# Nanobody mutants against a MerR family regulator

Target, a MerR family transcriptional regulator from Bacillota: MEYTIKDVAEQFNLAPHTLRYYETEGLLPPVHRLENGRRLYNETDLARIQMICCMRATGMSVESIKHYNDLNLRGDDTLPERRQIIEGQKEVVENHLREYQNYLELLKQKLQHYDSLIAEKQPQP

Starting nanobody, numbered sequentially along the chain: EVQLVESGGGLVQAGGSLRLSCAASGFTVGLSRMTWYRQAPGKEREWVAAILIDGTTTYADSVKGRFTISRDNSKNTVYLQMNSLKPEDTAVYYCNVLVPRLDGPSSSYWGQGTQVTVSS

Here is the predicted structure of the unmutated complex.
Amino acid sequence: MEYTIKDVAEQFNLAPHTLRYYETEGLLPPVHRLENGRRLYNETDLARIQMICCMRATGMSVESIKHYNDLNLRGDDTLPERRQIIEGQKEVVENHLREYQNYLELLKQKLQHYDSLIAEKQPQP
Amino acid sequence: EVQLVESGGGLVQAGGSLRLSCAASGFTVGLSRMTWYRQAPGKEREWVAAILIDGTTTYADSVKGRFTISRDNSKNTVYLQMNSLKPEDTAVYYCNVLVPRLDGPSSSYWGQGTQVTVSS
């Protein structure tokens, strides 16, 4: 199966210029082009785009993804460096999770305060 | 081991509805892009709908407004609700996943498919 840039952009919910940007920045190898210059994506390209989207979803920058991909091309000698990049990103995500947990605790405390105020206004013996 | 098992296909009158299921094992559905494809006799396989990691859904123009893709992470299952079915929707429907890999492109896995037949 082969896809136009419009098809791929729709499938991945990306702008076409984002797909061109990923190619220009080296996250994708050069995509096959028809004689009229239009890009034609194959299944391997979609698999690469999916991996880029996964890494972006964790908060990795395009530059960091490119660096990771360049290390990956060099083979097993870069396994420790690649692991360190993923571990660093895991820590970033863990920090954001803790931030949201703190926000949730603040809201719980505010709700407890309102529950107390409402209880004080209730007619109870 | 990654496995995808489609079910819910069958024979239905035009204008009717079907709900397809794709039960997944060997990976977490919520961490993967899940896609429905279809292939009519003598035609190339075409994508129909996708659900992205962030929950965003996308559809081919031919099914927009009629089909809805969804997932249930607790059951590790993806669904395709097909409404207002037309004879041209007749096809084998396939579930596909691109499972992330840290050292290369995502790996692609396919189910065996489920037949949907829409009679006029």

All structures and all shifts in binding were predicted by computation, and none was checked by experiment.

1. Histidine in place of Thr58, in CDR2, was strongly disfavored by the calculation. The threonine had hydrogen-bonded to the backbone of target Glu10 and Gln11 and rested against Asn13. The mutant could not be placed reliably, perhaps because a ring did not fit so near that backbone. The starting design remained the parent.

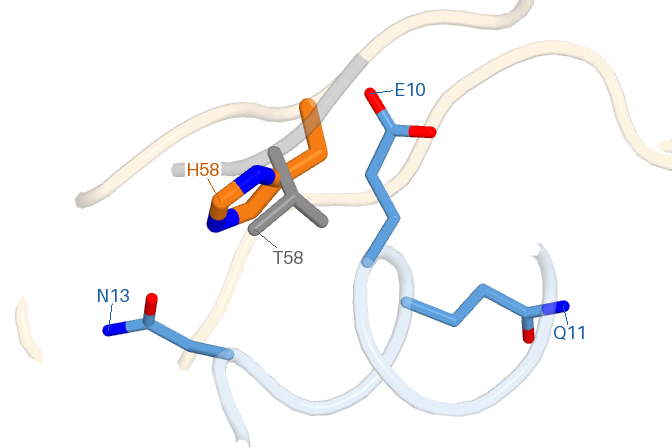
Histidine (orange) in place of binder Thr58 (gray), with target Glu10, Gln11 and Asn13 in blue. Throughout, dashed lines are the polar contacts of just the one model drawn; only those that persist from model to model count as bonds in the text.

2. Asparagine in place of Leu52, in CDR2, was predicted to be harmless but no help, and was not kept. The leucine had lain against target Phe12, whereas the polar amide only grazed Gln11, Phe12 and Asn13. That hydrophobic contact apparently contributed little by itself.

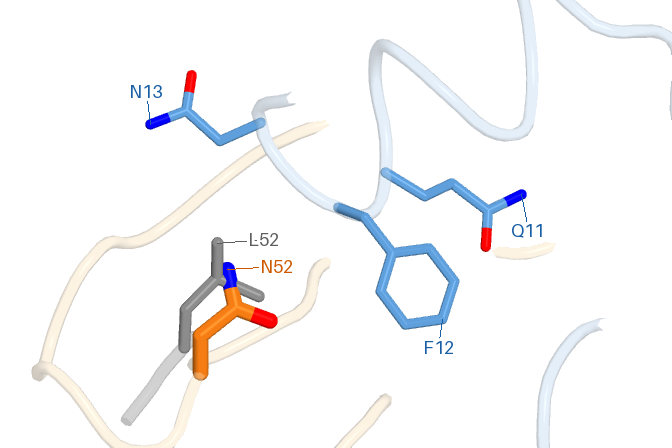
Asparagine in place of Leu52, with target Gln11, Phe12 and Asn13.

3. Valine in place of Ile53, in CDR2, left predicted binding about the same, and the parent stood. The shorter side chain gave up a faint contact with target Cys54. Elsewhere, the backbone hydrogen bond from binder Asp103 to target Asn72 disappeared at no evident cost.

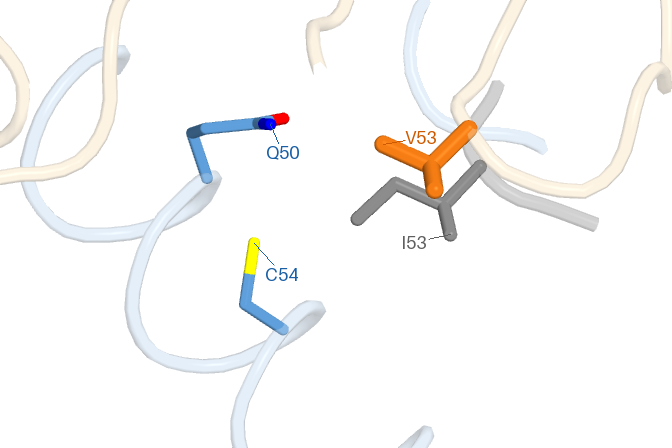
Valine in place of Ile53, with target Gln50 and Cys54.

4. With aspartate in place of Thr56, in CDR2, the predicted effect was neutral. Packing against target Asn13 gave way to a hydrogen bond with it, whose value may have been offset by the cost of taking water from a carboxylate. The change was dropped.

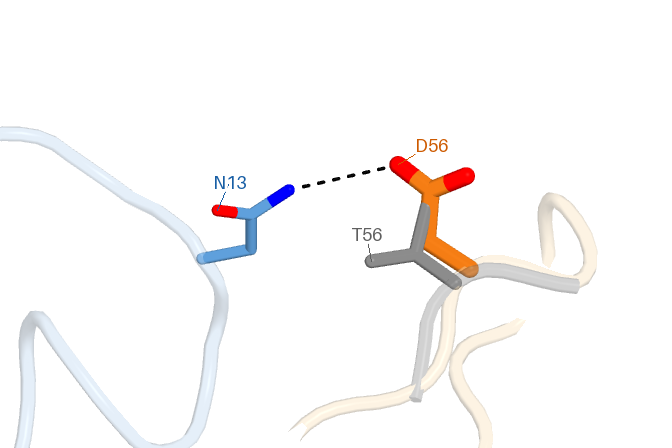
Aspartate in place of Thr56, with target Asn13.

5. Isoleucine in place of Leu102, in CDR3, was neither favored nor disfavored by the calculation. The leucine's backbone had hydrogen-bonded to target Tyr68, while isoleucine held no lasting contact, and binder Asp103 lost its bond to target Asn72. Neither bond seemed essential. Leucine stayed.

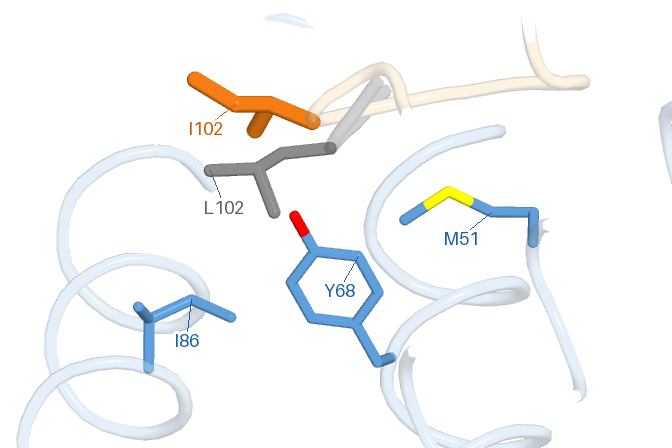
Isoleucine in place of Leu102, with target Met51, Tyr68 and Ile86.

6. Valine in place of Leu52 made little predicted difference and was set aside. The smaller hydrophobic group still reached target Phe12, so the local chemistry was largely preserved, although the bond from binder Asp103 to target Asn72 was lost.

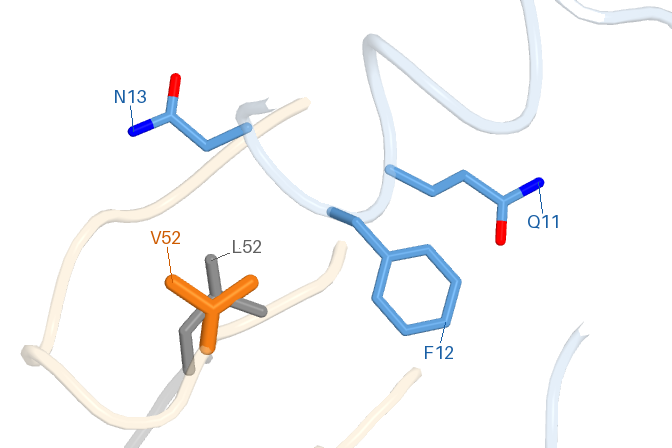
Valine in place of Leu52, with target Gln11, Phe12 and Asn13.

7. Isoleucine in place of Arg33, in CDR1, was predicted to weaken binding and was rejected. The arginine had hydrogen-bonded to target Gln11 and lain against Phe12 and Gln50. The mutant gave no trustworthy model of the complex; a short, β-branched side chain may have been unable to span those residues.

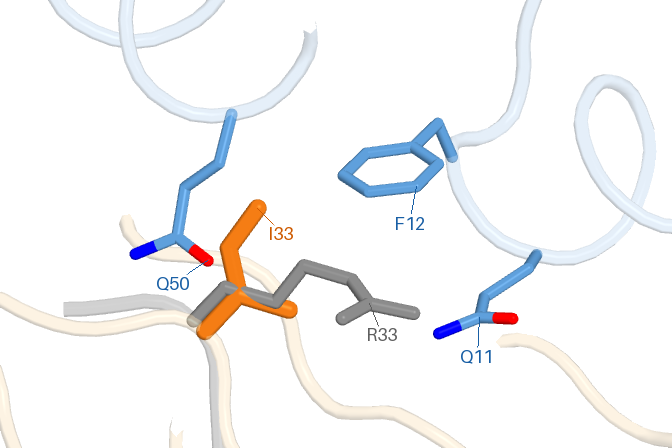
Isoleucine in place of Arg33, with target Gln11, Phe12 and Gln50.

8. The calculation was indifferent to glutamate in place of Ile53. The glutamate hydrogen-bonded to target Gln50, and binder Ser106 switched from packing against that residue to hydrogen-bonding with it, while binder Asp103 lost its bond to target Asn72. The gains and losses appeared to cancel, and the parent was retained.

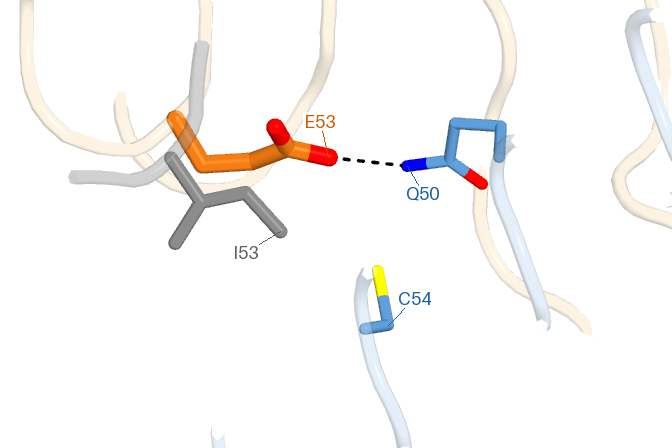
Glutamate in place of Ile53, with target Gln50 and Cys54.

9. Valine in place of Leu102 was predicted to be harmless, without benefit, and was not adopted. It lacked the backbone bond to target Tyr68 and merely brushed that residue and Met51. The contacts of binder Thr58 with target Asn13 and binder Asp103 with target Asn72 also lapsed, suggesting that both were dispensable.

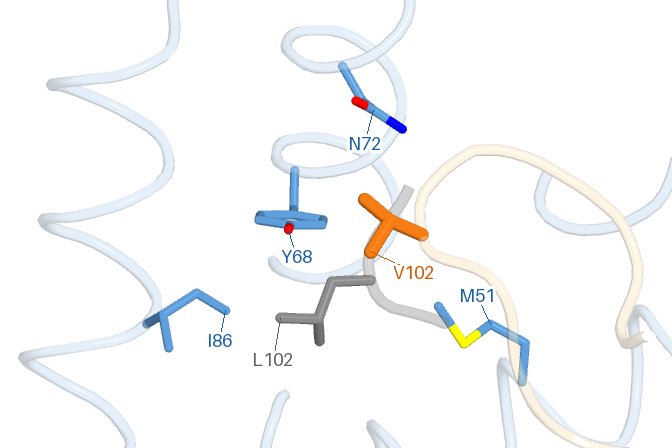
Valine in place of Leu102, with target Met51, Tyr68, Asn72 and Ile86.

10. Threonine in place of Ile53 had a neutral predicted effect. One marginal contact, with target Cys54, was traded for another, with Gln50, and binder Thr58 came off target Asn13. Position 53 seemed tolerant of nonpolar, polar and charged groups alike. The parent kept its isoleucine.

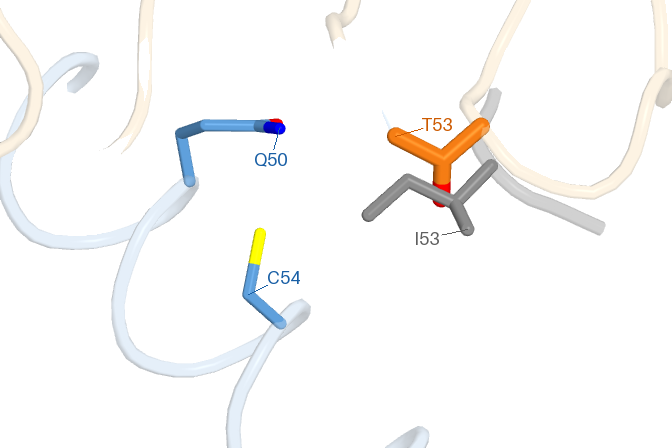
Threonine in place of Ile53, with target Gln50 and Cys54.

11. Histidine in place of Ala50, in CDR2, was predicted to be very harmful and was discarded. The alanine had sat just within reach of target Gln11, and no dependable binding arrangement emerged for the mutant. A space that suited a methyl group probably could not hold an imidazole ring.

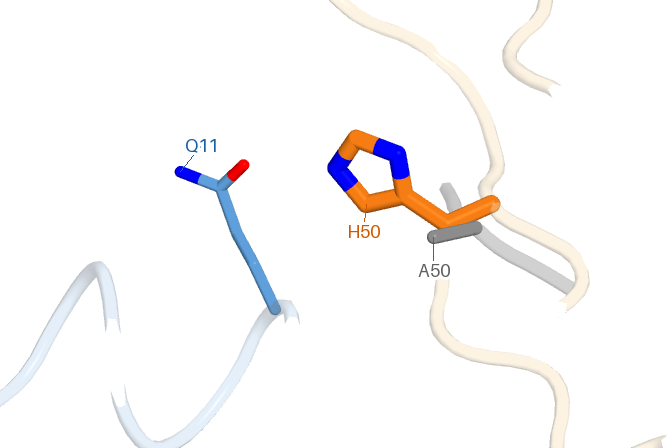
Histidine in place of Ala50, with target Gln11.

12. Histidine in place of Ser32, in CDR1, left computed binding essentially unchanged. Both residues only skimmed target Gln50. Binder Pro100, Leu102 and Asp103 lost their respective interactions with target Cys54, Tyr68 and Asn72, and the contacts did not explain why this went unpenalized. Serine was retained.

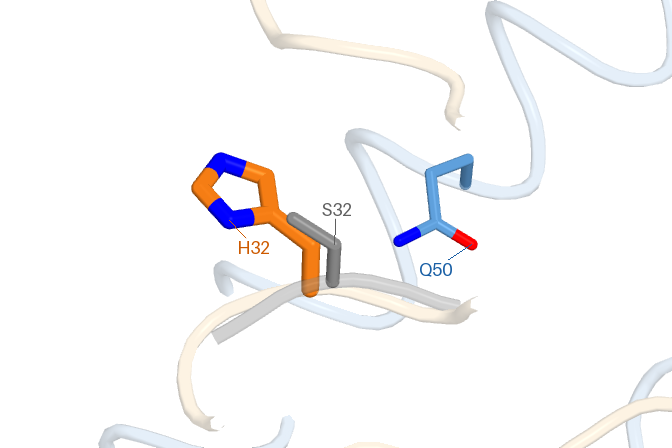
Histidine in place of Ser32, with target Gln50.

13. Phenylalanine in place of Ser106, in CDR3, was predicted neither to strengthen nor to weaken binding, and was not kept. The ring extended the packing from target Ala47 and Gln50 to Met51 and Cys54, but the backbone hydrogen bond with Ala47 was lost. Binder Pro105 also left target Ala47 and Arg48, and binder Asp103 released target Asn72. The new packing seemed only to replace what it displaced.

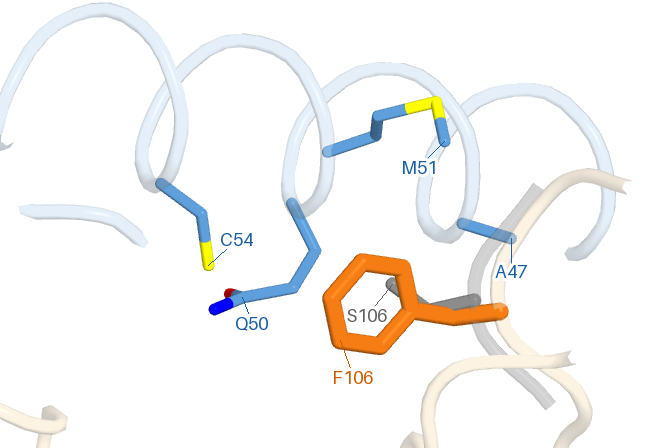
Phenylalanine in place of Ser106, with target Ala47, Gln50, Met51 and Cys54.

14. Methionine in place of Arg33 was favored by the calculation, and this mutant became the parent. The hydrogen bond to target Gln11 turned into a packing contact, while contact with Phe12 and Gln50 persisted. Since isoleucine had been disfavored here, hydrophobicity alone was an unlikely cause. The site seemed to prefer a long, flexible chain, ideally uncharged.

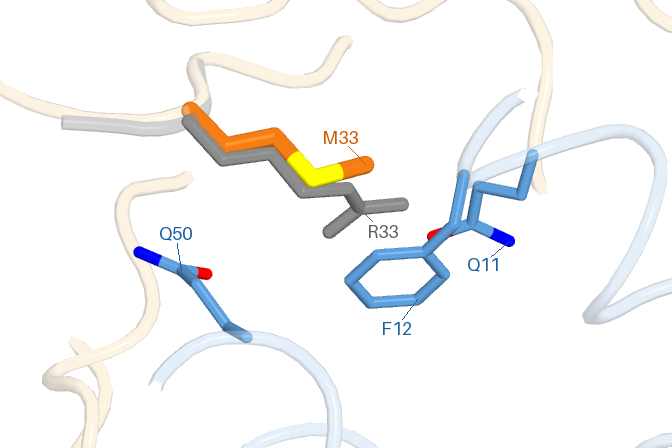
Methionine in place of Arg33, with target Gln11, Phe12 and Gln50.

15. For asparagine in place of Arg101, in CDR3, the predicted effect was positive, and the change was carried forward. Old and new side chains both made only glancing contact with target Met51, so the contacts offered no explanation.

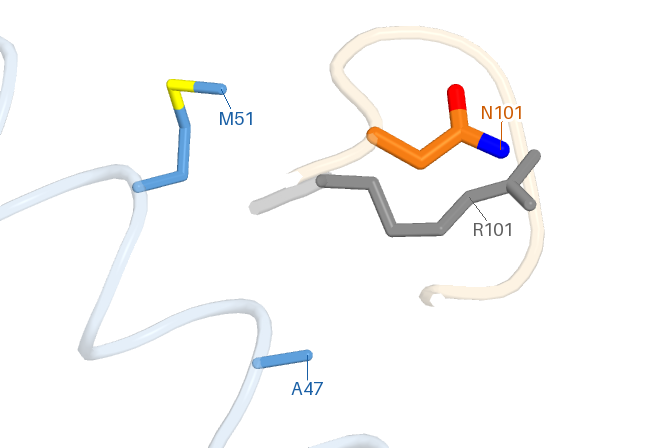
Asparagine in place of Arg101, with target Ala47 and Met51.

16. Leucine in place of Thr57, in CDR2, was predicted to be helpful and joined the parent. Neither residue was in sustained contact with the target. However, binder Leu52 now met target Asn13 and binder Ile53 settled against target Cys54, while framework Tyr37 left target Met1. The benefit may have been indirect, through a shift in how the loop sat.

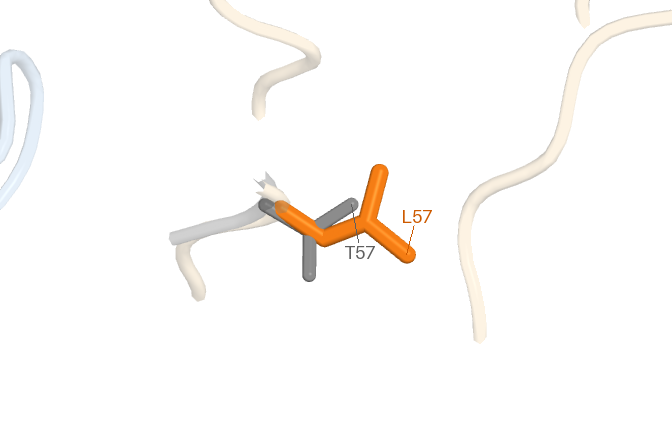
Leucine in place of Thr57, with no target residue near enough to draw.

17. Phenylalanine in place of Leu102 was predicted to strengthen binding and was kept. In this parent the leucine had only grazed target Tyr68. The phenylalanine nestled against target Cys54, Met55, Tyr68 and Ile86, and its backbone hydrogen-bonded to Tyr68. Binder Asn101 gained packing with target Met51, while binder Leu52 left target Asn13. The large ring probably filled a hydrophobic patch that leucine, isoleucine and valine had not, although the last two were tried in an earlier parent.

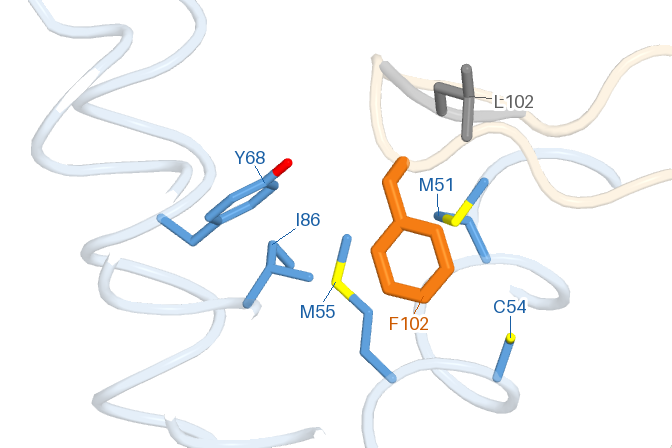
Phenylalanine in place of Leu102, with target Met51, Cys54, Met55, Tyr68 and Ile86.

The best design carried Met33, Leu57, Asn101 and Phe102, and the calculation favored it over the start by a wide margin, with a confidently modelled interface. Its sequence was: EVQLVESGGGLVQAGGSLRLSCAASGFTVGLSMMTWYRQAPGKEREWVAAILIDGTLTYADSVKGRFTISRDNSKNTVYLQMNSLKPEDTAVYYCNVLVPNFDGPSSSYWGQGTQVTVSS

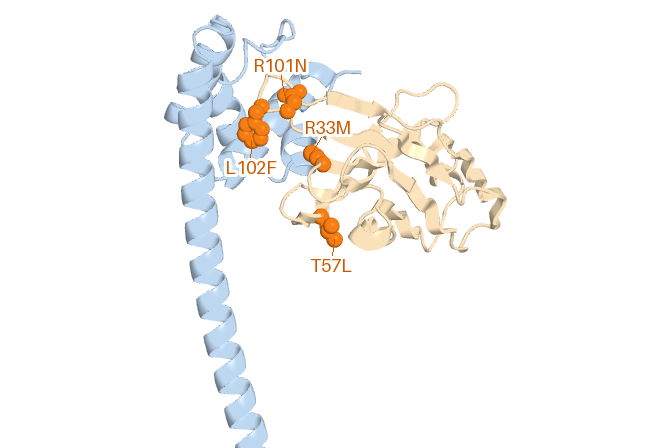
The final complex, with the target pale blue, the binder pale orange and the changed side chains as orange spheres.

The predictions favored well-fitted nonpolar side chains at two sites. One was a long, unbranched residue at binder position 33, lying across target Gln11, Phe12 and Gln50. The other was an aromatic ring at 102, against target Cys54, Met55, Tyr68 and Ile86. Leucine at 57 and asparagine at 101 were also favored, for less clear reasons.

Around these, the modelled interface relied on binder Thr35, Tyr37 and Thr58 hydrogen-bonding to target Gln11, with binder Trp47 packed alongside and binder Asp61 forming a salt bridge with target Lys6. In CDR3, Leu98, Pro100, Pro105 and Ser106 covered the target helix from Ala47 to Cys54.

The predictions argued for keeping binder positions 50 and 58 small, since histidine at either was strongly disfavored, and for avoiding isoleucine at 33. They gave no net reward for new hydrogen bonds from positions 53 or 56, or for a ring at 106 that came at the expense of existing contacts.